Q: How does a small protein grip a mostly helical surface where greasy leucine, methionine and phenylalanine side chains lie among serines and charges of both signs? That is the problem posed by this site on the anti-sigma F factor antagonist from Alicyclobacillaceae.

The target sequence: MPVNSRYENGVLVISLQGELDHHAVEKIRDDIEAQLAKTDYQGLVMSFRNIEFMDSSGLGLILGRFRSISQHGGQMALCEVGPSLKKLFEMSGLLKVLPLYEAEDLAVKAVKGA

The starting binder, a 74-residue minibinder: SARELARRELPEEDRDGFLVNLEFLDREVARVAASSGGASPERVEDARAEGLEDIQFVYGVSAPVAERIFDALN

The two are predicted to dock like this:
Amino acid sequence: MPVNSRYENGVLVISLQGELDHHAVEKIRDDIEAQLAKTDYQGLVMSFRNIEFMDSSGLGLILGRFRSISQHGGQMALCEVGPSLKKLFEMSGLLKVLPLYEAEDLAVKAVKGA
Amino acid sequence: SARELARRELPEEDRDGFLVNLEFLDREVARVAASSGGASPERVEDARAEGLEDIQFVYGVSAPVAERIFDALN
């Protein structure tokens, strides 16, 4: 599963796509960790614009990234989450700790201005 | 029960989300254990421990408390 990324003024934007099953989540975790290790960042944005399906294993990915970046003093936000996935995030309480934005540029602004 | 323990350890607004995350972790650990080719006990325990640490961090719950409530799911 491809993970697209871009870096903008201390913010790493990770764009997820396709289906996030258990195996895909494992690969994405490693790829994100590798990019974070080589990037001097203060914020992480995860975009769900192109996600077709995600099961509950994707929640572990998101929570793990939140813990990791928070322990390094950074900020994290989510963006462009469809209605079905938003329901999953609400049910799990994820949105209690992670802001969700309708647009990627809003999420980038939020993690830069924190 | 897991719900009873969560009532004692967490604010009301956090209880359902916390329990949902623990239920999802339980399913994830089971999936890892049942994976094709067999997962090592180490890989199963790593999945469990990492998931519990993430949930502890989000909800501000100590490791012993999180483990007690997780074990009480079944």

A: It has to cover nonpolar surface while finding partners for the polar groups it takes away from water. Every structure and effect described here comes from computational prediction, not measurement. Each round is compared with the reference, the best design so far.

Q: Binder E28, in helix 2, sits near the like charge of target E26. Up, down, or flat: predicted binding after E28H?

A: Down, so the change is dropped. H28 touches and hydrogen-bonds to target S57. Binder R31 gains a salt bridge to target D55 and a hydrogen bond to S56, and binder E13 gains a backbone hydrogen bond with target K96. These favorable-looking contacts do not explain the decline.

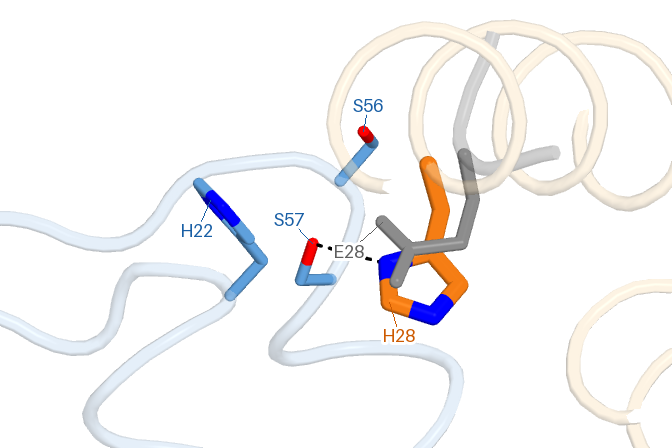
E28H, with the old side chain gray, the new one orange, and target H22, S56 and S57 blue. Only one of the repeated predictions is pictured each time, with dashes for its possible hydrogen bonds; the description keeps to bonds found in a majority of the models.

Q: Binder D54, in helix 3, rests against target L63, hydrogen-bonds to the G64 backbone and forms a salt bridge with R67. What would you anticipate for binding with D54H?

A: A large predicted decline, and the binder cannot be placed reliably. Histidine is bulkier and lacks the negative charge, so it probably pairs poorly with target R67. D54 stays.

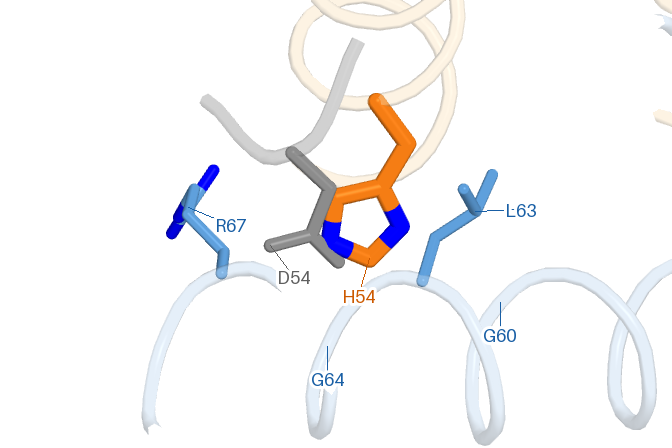
D54H beside target G60, L63, G64 and R67.

Q: N21L/D54Y replaces that same aspartate along with binder N21, which hydrogen-bonds from helix 2 to the backbone of target S92. Is binding diminished?

A: Yes, greatly, in the prediction, and no trustworthy arrangement emerges. Leucine's side chain cannot hydrogen-bond and tyrosine cannot form the salt bridge, so either loss could be responsible. Neither change is kept.

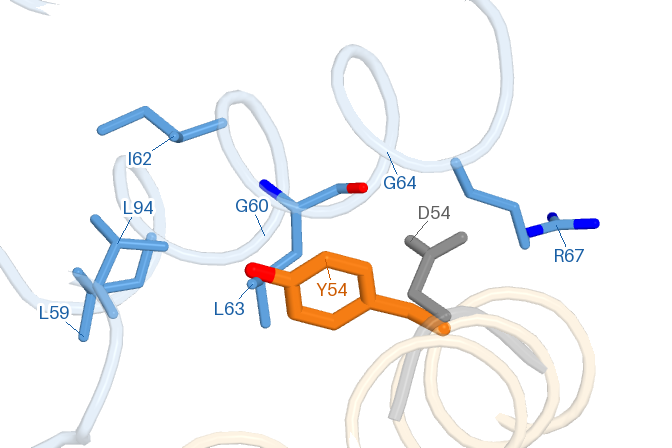
D54Y laid onto the earlier design's pose, near target L63, G64 and R67.

Q: Binder P11 lies in a loop with no lasting target contact. Is binding expected to go up, down, or stay flat after P11R?

A: Down, so proline stays. R11 finds no steady partner either, and binder D54 loses its hydrogen bond to the target G64 backbone. Proline's rigidity may help position the helices from a distance.

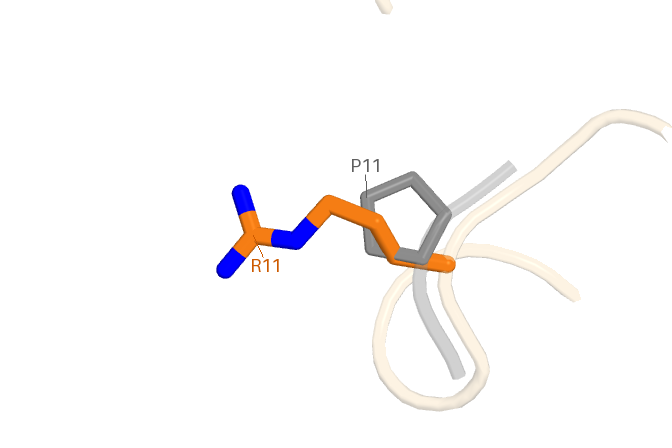
P11R, with no target residue close enough to be drawn.

Q: Along binder helix 2, V20 and N21 contact target S92, and R31 leans on target H22. What would you expect from V20Y/N21F/R31Q?

A: A steep fall in predicted binding, with the complex left uncertain. Adjacent aromatic rings may crowd target S92 while sacrificing the hydrogen bond to its backbone, but no single change can be blamed. The reference stands.

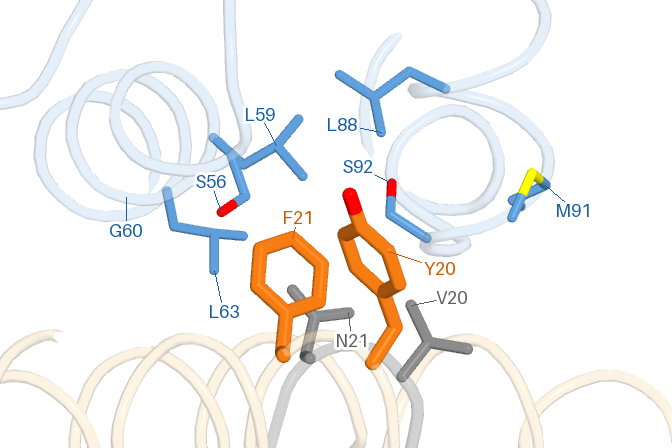
N21F and V20Y near target L59, L88, M91 and S92.

Q: E28Q/V58I neutralizes the binder's charge near target E26 and enlarges the helix 3 valine that nestles against target F66 and V97. Is binding diminished?

A: Yes, it is predicted to be much weaker, with no dependable docking, and both changes are discarded. Isoleucine might overfill a snug spot, though its effect cannot be separated from glutamine's.

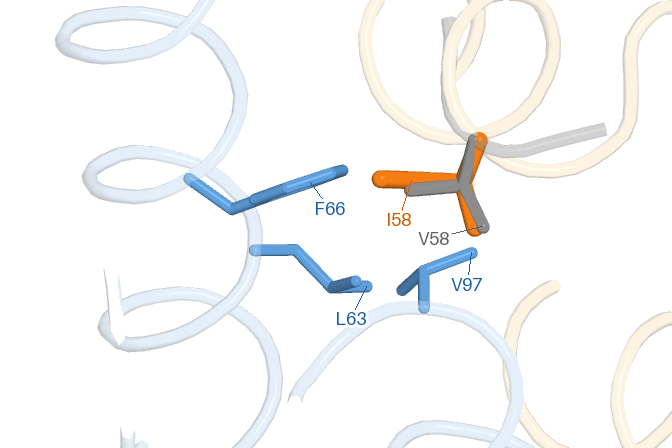
V58I beside target L63, F66 and V97.

Q: Binder D14 forms a salt bridge from helix 2 to target K96, binder F24 lies against target S56, L59 and L88, and binder D54 pairs with target R67. Up, down, or flat after D14L/F24Y/D54E?

A: Predicted binding is far down, and the new contacts are unclear. A lost charge pair, a hydroxyl among leucines and an overlong acid are all plausible causes. None of the changes carries forward.

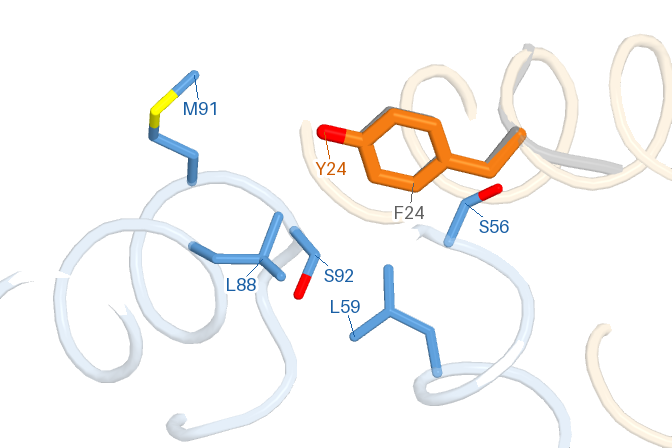
F24Y among target S56, L59, L88, M91 and S92.

Q: N21F/F24P/V32S alters the binder's link to target S92, the ring against target L59 and L88, and a valine with no steady contact. What do you anticipate?

A: A large decline in computed binding, without a credible placement. Proline could disrupt helix 2 while removing the ring, and losing the asparagine may add to the damage. The starting design remains the reference.

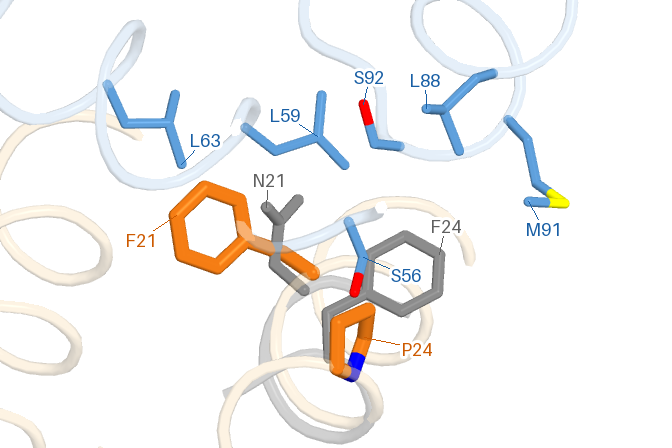
F24P and N21F laid onto the earlier design's pose, near target L59, L88 and S92.

Q: E28Y puts tyrosine in place of the binder glutamate near target E26. Is binding diminished in this variant?

A: No, it is predicted to be enhanced, and E28Y joins the reference. Y28 hydrogen-bonds to target E26 and lies against H22, V25 and S57. Histidine also removes the negative charge yet fares worse, so the gain probably depends on tyrosine's reach and fit.

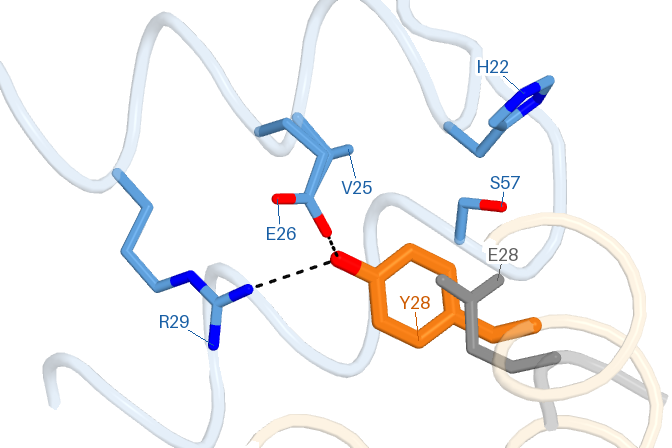
E28Y with target H22, V25, E26, R29 and S57.

Q: Binder D14 pairs with target K96, binder R27 grazes target S56, and binder Y59 hydrogen-bonds from helix 3 to the target S92 backbone. Up, down, or flat after D14L/R27F/Y59V?

A: Sharply down in the prediction, with no clear binding geometry, so the set is dropped. The new side chains are all nonpolar, and giving up the salt bridge and hydrogen bond together may cost too much.

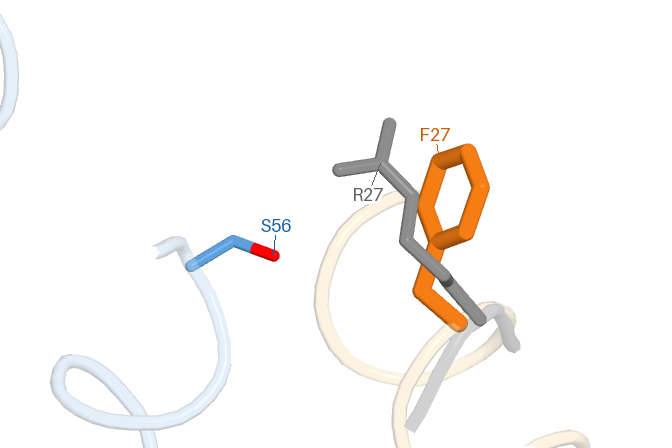
R27F laid onto the earlier design's pose, beside target S56.

Q: In binder helix 3, E53 forms a salt bridge with target R67, and F57 covers target F66, R67 and S70. What would you expect from N21Q/E53Q/F57L, which also lengthens the amide bonded to target S92?

A: Much weaker predicted binding, and no settled position on the target. The helix 3 changes plausibly loosen the hold around target R67, while glutamine may misplace the amide. The reference is unchanged.

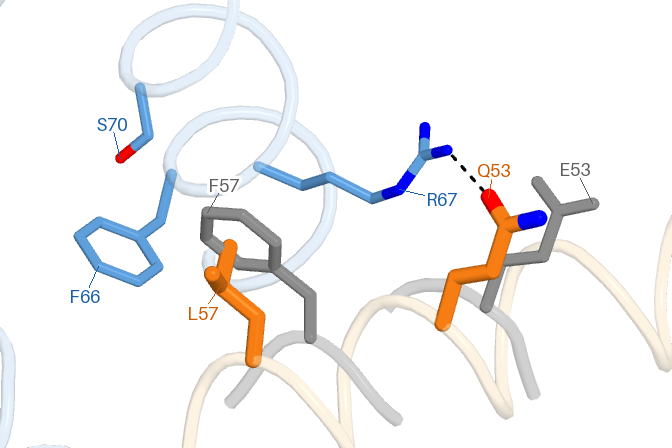
F57L and E53Q facing target F66, R67 and S70.

Q: N21A/E53L replaces those same binder partners of target S92 and R67, leaving the phenylalanine alone. Is binding diminished?

A: Yes, severely, as modelled, and the binder's placement is unreliable. Keeping binder F57 is not enough, which suggests that at least one of these polar links matters. Both original residues stay.

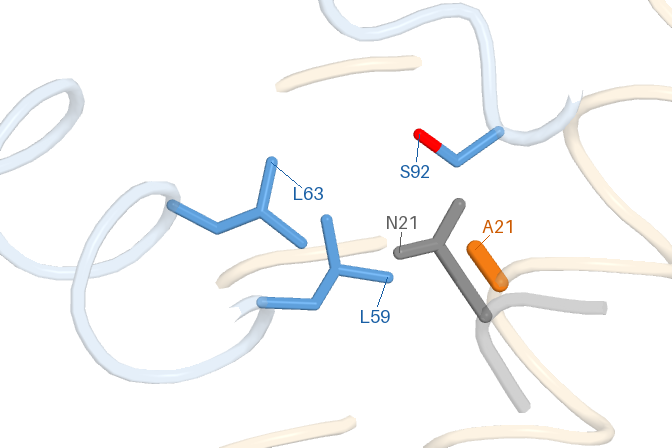
N21A near target L59, L63 and S92.

Q: In the reference, binder V20 touches target M91 and S92, while binder F24 touches target S56, L59, L88 and M91. Up, down, or flat after V20F/F24R?

A: Predicted binding is up, and both changes enter the reference. F20 spreads across target L59, L88, M91 and S92, while R24 lies along target S56 and L59. The ring may cover this nonpolar patch better from one helical turn away, although neither change is tested alone. The gain comes despite binder Y28 leaving target V25, binder R43 losing a salt bridge to target E26, and binder D54 losing its hydrogen bond to target G64.

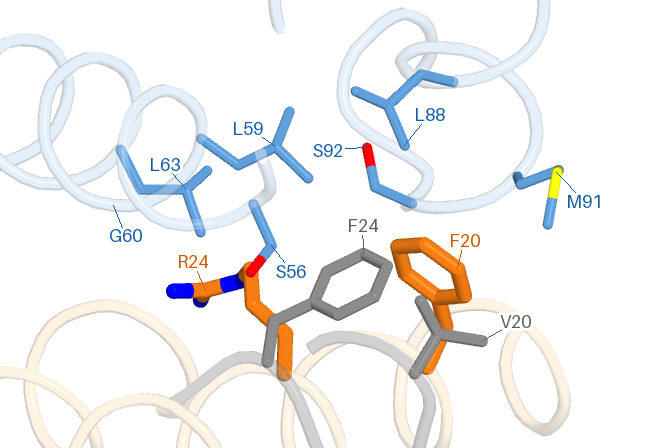
F24R and V20F against target S56, L59, L88, M91 and S92.

Q: Binder V58 sits against target F66 and V97, and neighboring Y59 bonds to the target S92 backbone. What outcome would you anticipate for V58A/Y59D?

A: A large predicted loss, with no convincing complex, so neither is retained. Alanine probably leaves a gap, and aspartate brings a charge near nonpolar surface without tyrosine's reach.

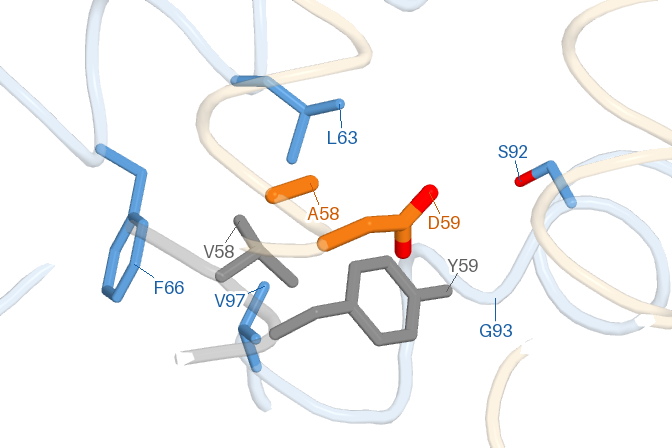
V58A and Y59D near target F66, S92, G93 and V97.

Q: Binder E13, in helix 2, has no steady partner, and binder R24 runs along target S56 and L59. Is binding diminished with E13A/R24F?

A: Yes, the predicted drop is large, the docking is doubtful, and the pair is rejected. Phenylalanine at binder position 24 is tolerated alongside V20, so it may now compete with F20 for space. An effect of E13A cannot be excluded.

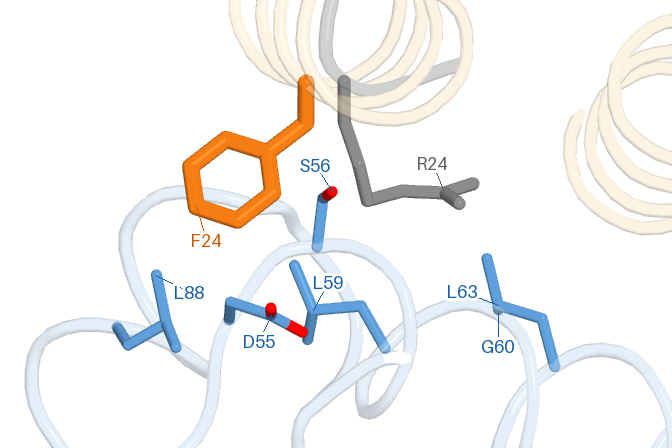
R24F beside target D55, S56, L59 and L88.

Q: Binder R24 contacts target S56 and L59, binder Y28 bonds to target E26, and binder F57 covers target F66, R67 and S70. Up, down, or flat after R24A/Y28T/F57W?

A: Far down, by prediction, so the reference holds. A24 only brushes the old partners, T28 rests on target S57, and W57 keeps the phenylalanine's neighbors. Salt bridges appear from binder R31, R43 and E50 to target D55, E26 and R29, respectively. They apparently cannot offset the smaller helix 2 side chains, or perhaps an awkward tryptophan.

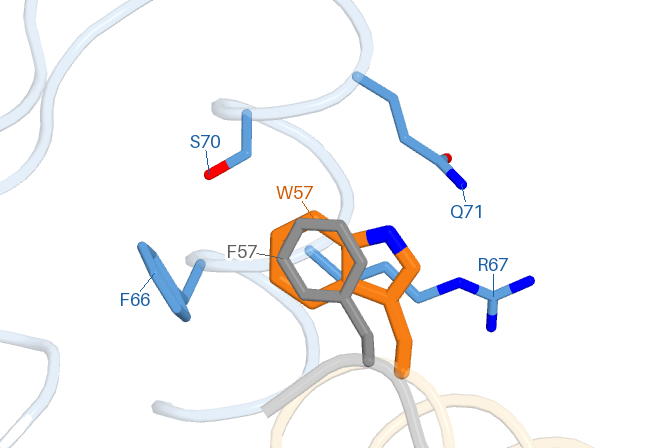
F57W against target F66, R67, S70 and Q71.

Q: F20L/R31Y/F57Q replaces the binder rings over target M91 and F66, plus the arginine on target H22. What would you expect?

A: A major decline in modelled binding, with no contacts that can be trusted. Thinner cover on both nonpolar patches is a likely cause, though R31Y may contribute. All are set aside.

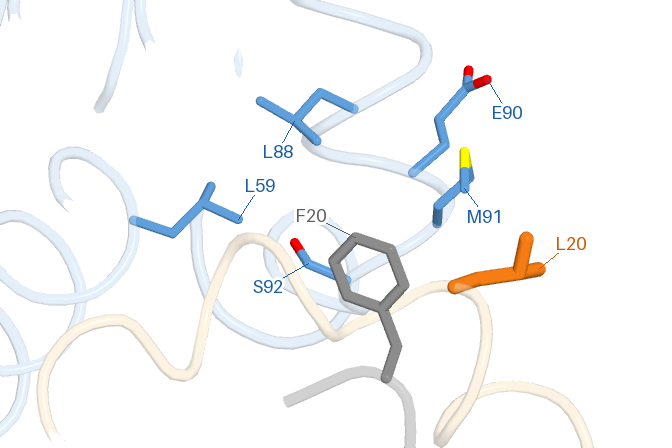
F20L laid onto the earlier design's pose, near target L59, L88, M91 and S92.

Q: Binder R31 leans on target H22, while binder E50, in helix 3, just skims target R67. Does R31N/E50F diminish binding?

A: Yes, predicted binding is diminished, and the pair is not kept. N31 hardly reaches target H22, and F50 still only skims target R67. The shorter asparagine seems to give up contact that the new ring does not replace.

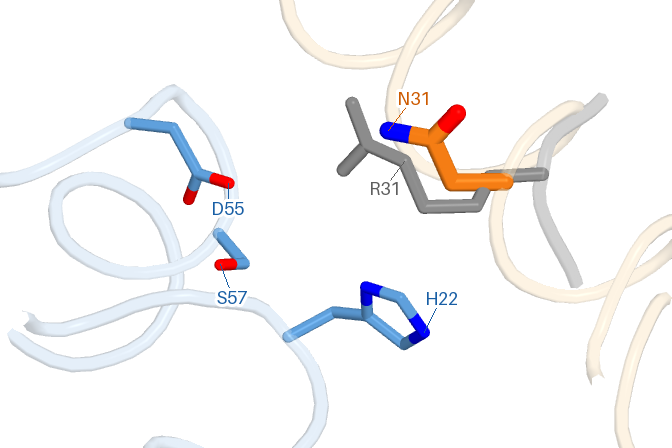
R31N near target H22, D55 and S57.

Q: Binder Y28 hydrogen-bonds to target E26, binder S35 sits in a loop without a steady contact, and binder Y59 bonds to the target S92 backbone. Up, down, or flat after Y28E/S35R/Y59F?

A: Up, in the prediction, making this the new reference. R35 forms a salt bridge with target E26, while E28 has no lasting contact and F59 only grazes target S92. The new charge pair may outweigh the lost hydrogen bonds, but its share is not isolated.

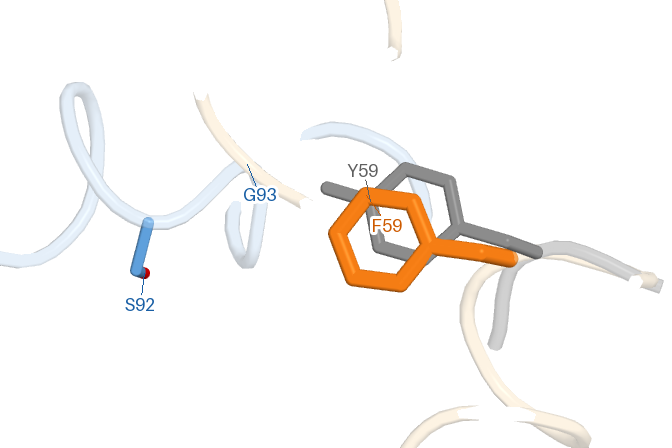
Y59F beside target S92 and G93.

Q: Which design comes out best overall?

A: The one carrying V20F/F24R/S35R/Y59F, with position 28 back at glutamate. It is predicted to bind far better than the start, and its interface is modelled with confidence.

Its sequence: SARELARRELPEEDRDGFLFNLERLDREVARVAARSGGASPERVEDARAEGLEDIQFVFGVSAPVAERIFDALN

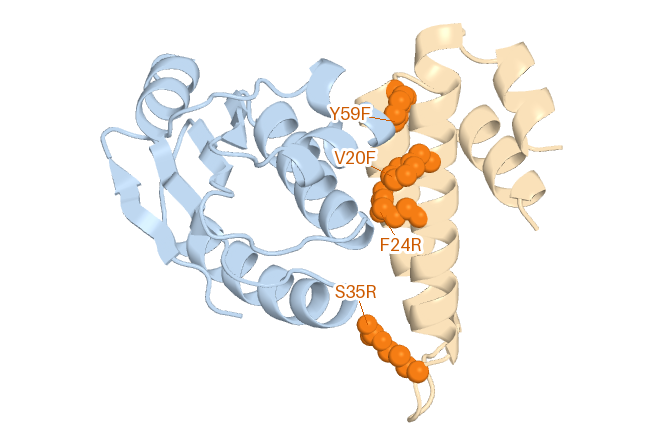
The whole final complex, with the target pale blue, the binder pale orange, and side chains that differ from the start as orange spheres.

Q: What does this target want from a binder?

A: The predictions favor nonpolar cover from helices 2 and 3: an aromatic F20 over target L59, L88 and M91, accompanied by a long, flexible R24, and an aromatic F57 with a compact V58 around target F66.

Around that core, they favor complementary polar groups. Binder D54 and E53 offer acids to target R67, binder D14 meets target K96, and the short amide of binder N21 reaches the target S92 backbone. Binder R31 supplies the length to lie on target H22. Target E26 appears to reward a partner, either tyrosine at binder position 28 or arginine at 35. Of these positions, only 28 and 54 are changed alone, so the other preferences are less certain.

The predictions argue against histidine at 28 or 54, arginine in place of the loop proline, and combinations that remove N21, shrink the nonpolar core or put phenylalanine at both 20 and 24. They also warn against judging by added salt bridges, which can appear even as predicted binding falls.